# Substitutions in a nanobody against a Prevotellaceae ABC transporter

The target is an ABC transporter from Prevotellaceae.

Target sequence: MLELNDVVVEGASKTVSMMAKEGEVTCLTGDSREVRSHLLLAMLGLSPVRSGFISIDGEPLNRQTVKTLRRMMAYVPEELVADGEVTVYEPPTVQEVFEWKENRDAAISNGLLEEEIRRTMAPRKKAQLLAVAVLRKRPILLVDQPHVLSADYLRQQARDGHIVIVSSDDEEILRVSDNVIEL

Starting nanobody, numbered sequentially along the chain: QVQLVESGGGLVQAGGSLRLSCAASGRGSRFFARAWFRQAPGKEREFVAAVILQRLTIYADSVKGRFTISRDNAKNTVFLQMNSLKPEDTAVYYCAASLGSFSRNFLTQDFYWGQGTQVTVSS

Predicted structure:
Amino acid sequence: MLELNDVVVEGASKTVSMMAKEGEVTCLTGDSREVRSHLLLAMLGLSPVRSGFISIDGEPLNRQTVKTLRRMMAYVPEELVADGEVTVYEPPTVQEVFEWKENRDAAISNGLLEEEIRRTMAPRKKAQLLAVAVLRKRPILLVDQPHVLSADYLRQQARDGHIVIVSSDDEEILRVSDNVIEL
Amino acid sequence: QVQLVESGGGLVQAGGSLRLSCAASGRGSRFFARAWFRQAPGKEREFVAAVILQRLTIYADSVKGRFTISRDNAKNTVFLQMNSLKPEDTAVYYCAASLGSFSRNFLTQDFYWGQGTQVTVSS
Repeated sequence: MLELNDVVVEGASKTVSMMAKEGEVTCLTGDSREVRSHLLLAMLGLSPVRSGFISIDGEPLNRQTVKTLRRMMAYVPEELVADGEVTVYEPPTVQEVFEWKENRDAAISNGLLEEEIRRTMAPRKKAQLLAVAVLRKRPILLVDQPHVLSADYLRQQARDGHIVIVSSDDEEILRVSDNVIEL
Repeated sequence: QVQLVESGGGLVQAGGSLRLSCAASGRGSRFFARAWFRQAPGKEREFVAAVILQRLTIYADSVKGRFTISRDNAKNTVFLQMNSLKPEDTAVYYCAASLGSFSRNFLTQDFYWGQGTQVTVSS
């Protein structure tokens, strides 16, 4: 279970309290995409929490725990670049998201040949396949404004026992969500 | 303070119809979500239907195609039209409202709750 207790992040006008459980899809929605992205990055310990706290299975997310807790998470940013480069919407760069790079390398070792991704697939399919490969081995899935992952795919990940947290205004994603939080 | 008052419950034969109403009072604020939940004897409270973002309707699979949620914004009232009722629909029906979140599986977080209205469907 991932839990937010009165959390405020950069740009937020209000506090967020929520519980995201295994088997559930939780959707962050509302007008400020940047606030939603900051909140997802705060769950990874990559963006500051101005007040409140985040915990995972009762373990507080802080400087002592962040590296261990981040290994429980997979993160798919809005733009997962098809040519092997990752563009994080804002901030940080791919180099600052150490665990994201590790997830990408694990996806390649799980049967996706990098050469096949580059040569034989349209860029959209490459991005979709990479996103799927990144997500499948972590208990907590964080997805920012998905363009290549369907609502049915996200719901199936929850049915498979994952905690799924998605930032989206897509009505089909909203319909499959067990929890919806307006930011 | 928000107060929610349900009405329209009662006894109905299987295959019949019933319309529940939930009037909200106390605040003039826009609600993020208006929802119906139900609780049968010996069971946990379960989600039935909701309107979120004042436009998106969501239904539990067990009531899809039979129940319709709607609203009258001028009266700050939501309705649940229940058609093709079954004995399994027998429960206390609760309306709920929230200011900034919605959950199918959370019974008490961020929801204001009504007192409930009994619906009994006889065979």

Every structure and binding outcome here comes from prediction rather than measurement.

## Step 1: T108S

Problem: Is this binder improved by T108S in CDR3?

Solution: It appears not; predicted binding hardly changes. Binder T108 has no stable contact with the target, and serine, which keeps the hydroxyl but drops a methyl group, only grazes target M19. The starting design remains the best design so far.

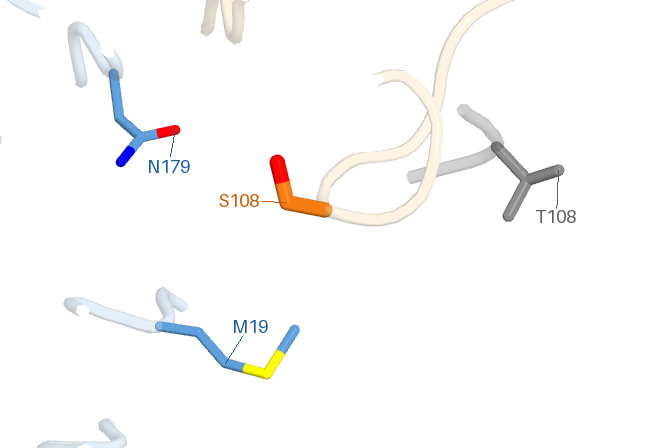
T108S near target M19 and N179, with the old binder laid onto the new pose, the old side chain gray, the new one orange and target residues blue. Throughout, dashed lines are the polar contacts of just the one model drawn; a bond that most other predictions lack is treated as absent in the text.

## Step 2: F102W

Problem: What does F102W in CDR3 do to the binder's affinity for the target?

Solution: It lowers predicted affinity. Both rings rest against target V180, and both residues form a backbone hydrogen bond with it. However, binder R104 stops packing against target D178, while binder R55 gains packing against target E171. The larger ring may disturb the neighboring loop's fit, and F102 stays.

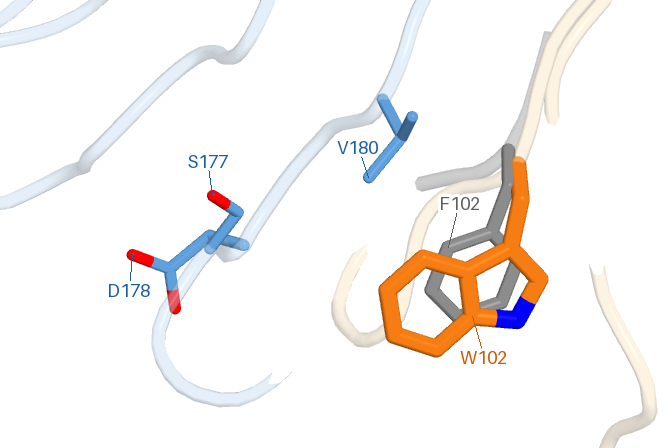
F102W beside target S177, D178 and V180.

## Step 3: L56S and F102S

Problem: Is L56S in CDR2, together with F102S, an upgrade?

Solution: No, it is a large predicted downgrade. Binder L56 lies against E171, L174 and R175 on a target helix, and F102 covers target V180. With two serines, the binder cannot be placed reliably. Lost nonpolar surface is a likely cause, though the two effects cannot be separated. Neither substitution is kept.

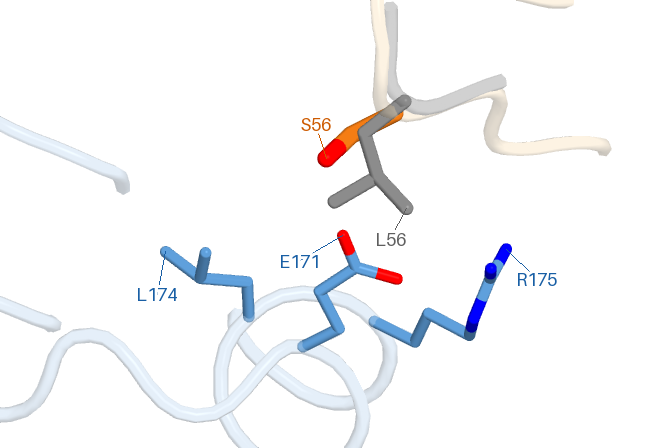
L56S with target E171, L174 and R175, the variant laid onto the earlier pose.

## Step 4: I58V

Problem: Is this binder improved by I58V in CDR2?

Solution: It appears not; modelled binding stays about level. Binder I58 only brushes target L174, whereas the smaller valine sits against target R175. Elsewhere, binder N105 loses its hydrogen bond to target E24. These shifts bring no clear benefit, so I58 stays.

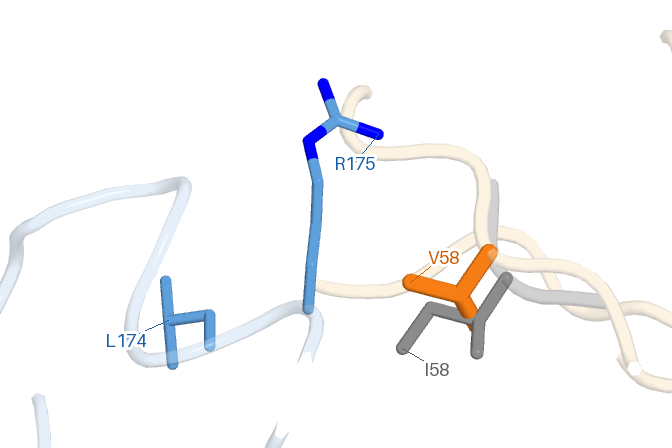
I58V beside target L174 and R175.

## Step 5: L56Y and D110E

Problem: What do L56Y in CDR2 and D110E in CDR3 do to affinity?

Solution: They lower predicted affinity sharply, leaving no dependable binding pose. Binder L56 contacts the target helix, while D110 has no consistent partner. Tyrosine may be too bulky to replace the leucine, but D110E could also contribute. Both are dropped.

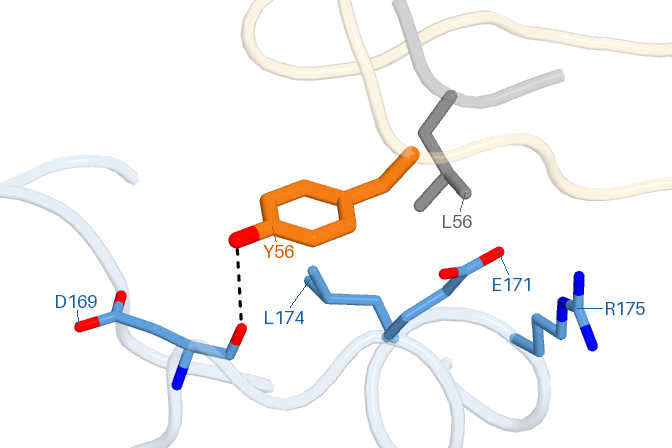
L56Y near target D169, E171, L174 and R175.

## Step 6: L53W and L56E

Problem: Is the CDR2 pair L53W and L56E an upgrade?

Solution: No, it is a steep computed downgrade, and the binder's placement becomes uncertain. Binder L53 only skims target L174 and E182, and tryptophan adds considerable bulk there. Glutamate at binder position 56 would bring negative charge near target E171 and nonpolar L174. Either could be harmful, and neither is kept.

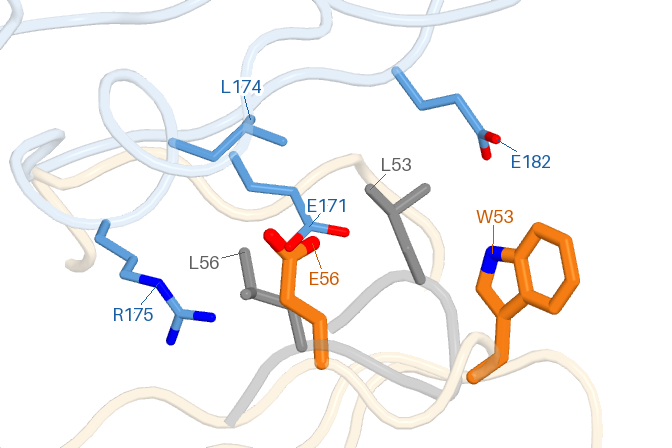
L53W and L56E with target E171, L174, R175 and E182, the variant laid onto the earlier pose.

## Step 7: Q109S

Problem: Is this binder improved by Q109S in CDR3?

Solution: It appears so; predicted binding strengthens. Neither glutamine nor the shorter serine keeps a contact with the target. The hydrogen bond from binder N105 to target E24 disappears, but that also happens in step 4 without benefit, so the contacts do not explain the gain. Q109S joins the best design so far.

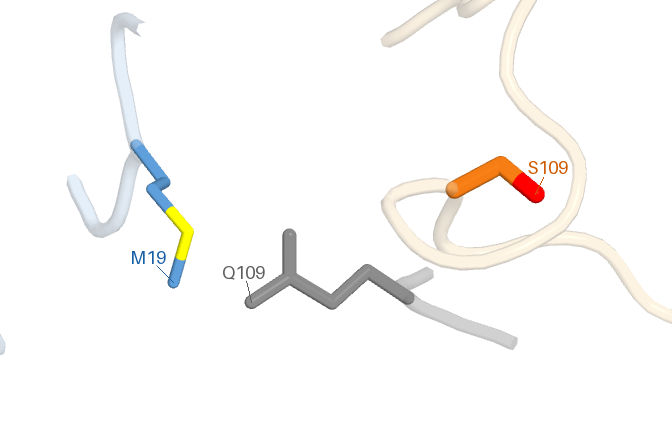
Q109S shown with target M19.

## Step 8: L99I and S101D

Problem: What do L99I and S101D in CDR3 do to affinity?

Solution: They greatly reduce expected affinity, and no trustworthy pose emerges. Beforehand, binder L99 lightly touches target E182, and S101 grazes target V180 and I181. Aspartate may be repelled by target D178 and E182, or isoleucine's branch near the backbone may strain the loop. Both are discarded.

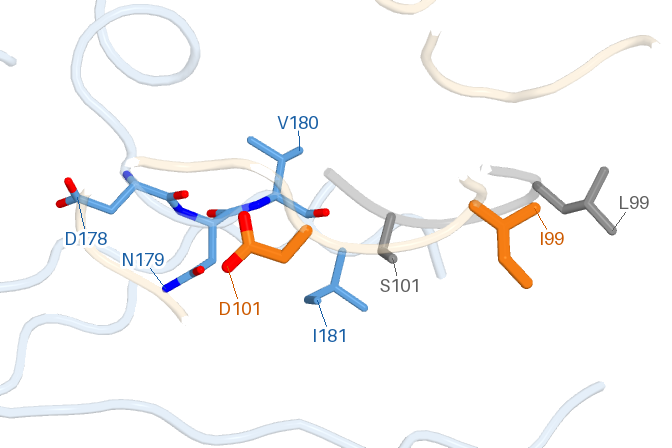
S101D and L99I with target D178, N179, V180 and I181, the variant laid onto the earlier pose.

## Step 9: L56Q

Problem: Is L56Q an upgrade?

Solution: No, it is a major predicted downgrade. Glutamine still meets target E171 and L174, but loses leucine's contact with target R175. Binder T57 also loses its backbone hydrogen bond to R175, and new packing between binder L53 and target T29 does not compensate. This single substitution suggests that the helix prefers a nonpolar partner, which can lie against L174 and the hydrocarbon stems of E171 and R175. L56Q is dropped.

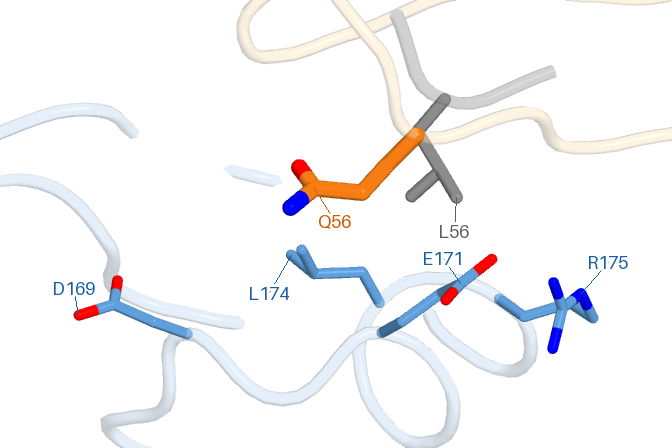
L56Q beside target D169, E171, L174 and R175.

## Step 10: L56V and F111Y

Problem: Is this binder improved by L56V in CDR2 and F111Y in CDR3?

Solution: It appears so; modelled binding improves. Valine preserves leucine's contacts with target E171, L174 and R175, and binder I52 now reaches target L174. Position 111 has no lasting target contact before or after. A compact nonpolar residue may let CDR2 settle more snugly, but neither substitution is tested alone. Both join Q109S in the best design so far.

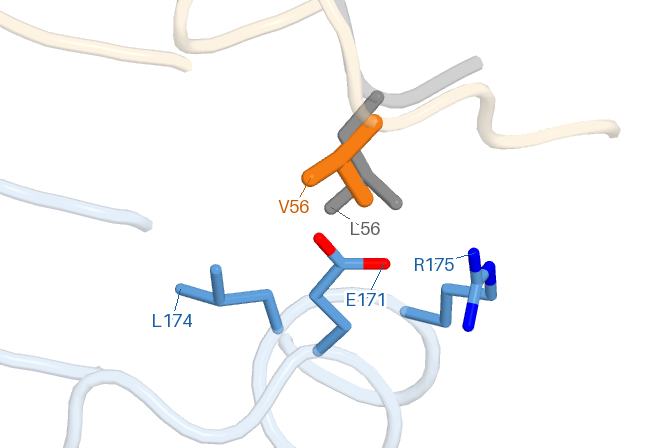
L56V beside target E171, L174 and R175.

## Step 11: V56A and R104S

Problem: What do V56A in CDR2 and R104S in CDR3 do to affinity?

Solution: They cut predicted affinity severely. Alanine holds target L174 but loses E171 and R175. Serine keeps the backbone hydrogen bond with target D178, but loses arginine's packing there and its hydrogen bonds to the backbone of target R175 and S177.

Binder I52 also leaves target L174, and binder R55 trades its salt bridge with target E171 for a hydrogen bond to the D169 backbone. Although binder F102 gains contact with target D178, the shorter side chains probably give up too much. Neither is kept.

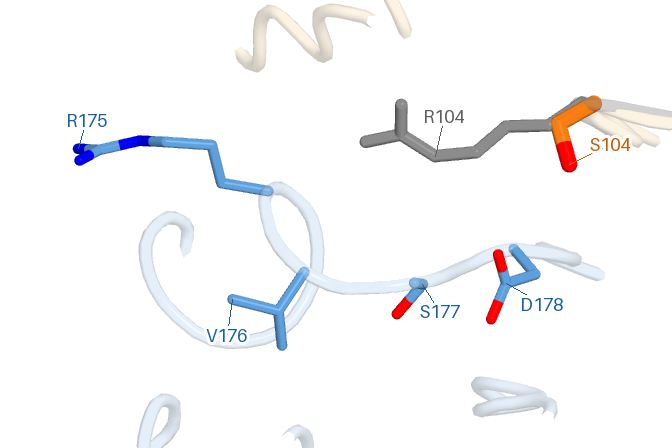
R104S beside target R175, V176, S177 and D178.

## Step 12: L53Y

Problem: Is L53Y in CDR2 an upgrade?

Solution: No, the prediction is more of a sidegrade. Leucine only brushes target L174 and E182. Tyrosine rests against target T29 and L174 and forms hydrogen bonds to T29 and the G30 backbone. The cost of taking its hydroxyl out of water may offset these added contacts. L53 stays.

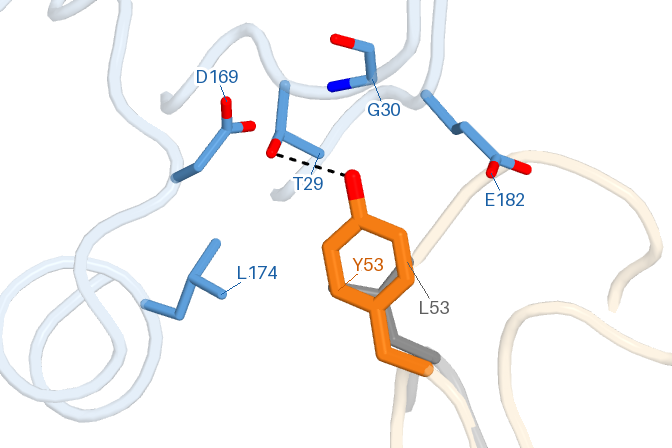
L53Y among target T29, G30, D169, L174 and E182.

## Step 13: F102Y and S103A

Problem: Is this binder improved by F102Y and S103A in CDR3?

Solution: It appears not; predicted binding worsens greatly and the pose shifts. Binder position 102 leaves target V180 for W100, while position 103 loses its hydrogen bond to target N179 and merely grazes R70. Binder R104 loses its hydrogen bonds to target R175 and S177 and its packing against D178. Adding one hydroxyl, removing another, or both may unseat the loop. The pair is dropped.

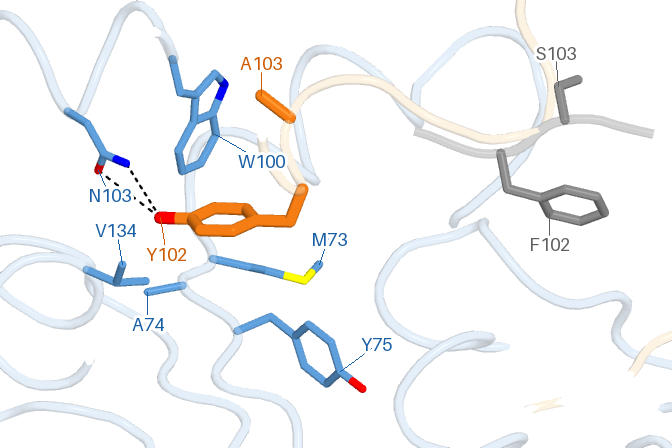
F102Y and S103A with target M73, A74, Y75, W100, N103 and V134, the old binder laid onto the new pose.

## Step 14: V56H and F102T

Problem: What do V56H and F102T do to affinity?

Solution: They lower computed affinity drastically, leaving the binder without a convincing placement. Histidine puts a larger, polar ring where valine meets the target helix, and threonine offers target V180 much less nonpolar surface than phenylalanine. Both plausibly contribute, and neither is kept.

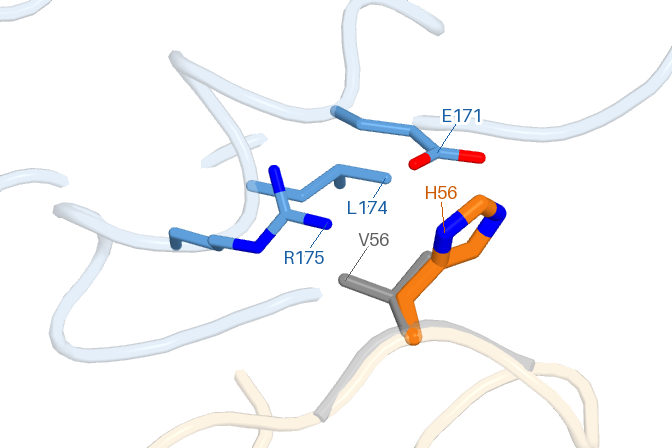
V56H with target E171, L174 and R175, the variant laid onto the earlier pose.

## Step 15: F32N

Problem: Is F32N in CDR1 an upgrade?

Solution: No, it is a predicted downgrade. Phenylalanine spans target T29, V180 and E182, whereas asparagine offers a hydrogen bond to E182. Binder G100 loses its backbone hydrogen bond with target E182, and binder V56 loses target R175. Binder L53 gains packing against target T29, L174 and E182, but apparently cannot replace the ring. F32 stays.

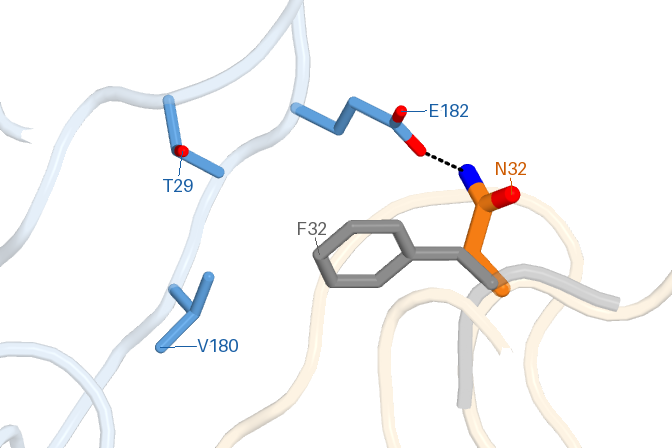
F32N beside target T29, V180 and E182.

## The resulting design

The best design overall carries L56V, Q109S and F111Y, and is predicted to bind far better than the start, with a confidently modelled interface.

Final sequence: QVQLVESGGGLVQAGGSLRLSCAASGRGSRFFARAWFRQAPGKEREFVAAVILQRVTIYADSVKGRFTISRDNAKNTVFLQMNSLKPEDTAVYYCAASLGSFSRNFLTSDYYWGQGTQVTVSS

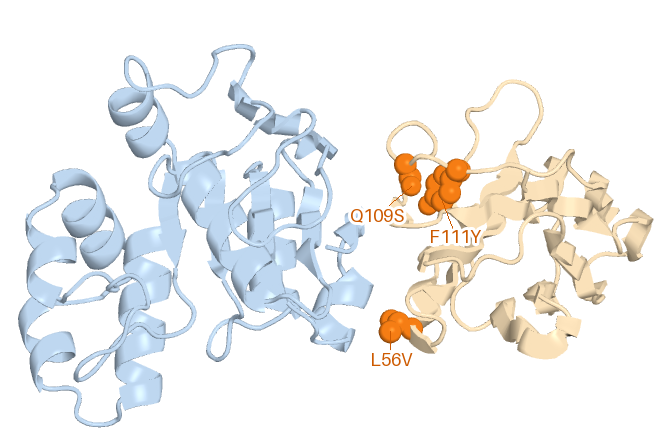
The final complex, with the target pale blue, the binder pale orange and side chains that differ from the start as orange spheres.

## What this target wants from a binder

The predictions favor a binder that covers both the target helix around E171 to R175 and the strand from N179 to E182.

At the helix, they favor a medium-sized aliphatic residue at binder position 56, valine or leucine. Binder I52 and I58 add nonpolar packing, and R55 supplies positive charge opposite target E171. Glutamine at 56 fares badly alone, while serine, alanine, glutamate, histidine and tyrosine fare badly in pairs.

Along the strand and the loop before it, binder G100, F102 and R104 pair their backbones with target E182, V180 and D178. The favored design keeps phenylalanines at 32 and 102 over target V180, small S101 against target I181, S103 hydrogen bonded to target N179, and long R104 reaching the backbone of target R175 and S177.

The predictions argue against asparagine at binder position 32 and tryptophan at 102. Less certainly, since these come only in pairs, they disfavor aspartate at 101, hydroxyl-bearing residues at 102 and shorter side chains at 103 or 104. Extra contacts alone, as with L53Y, need not improve predicted binding, while a position with no stable contact, such as 109, can still matter.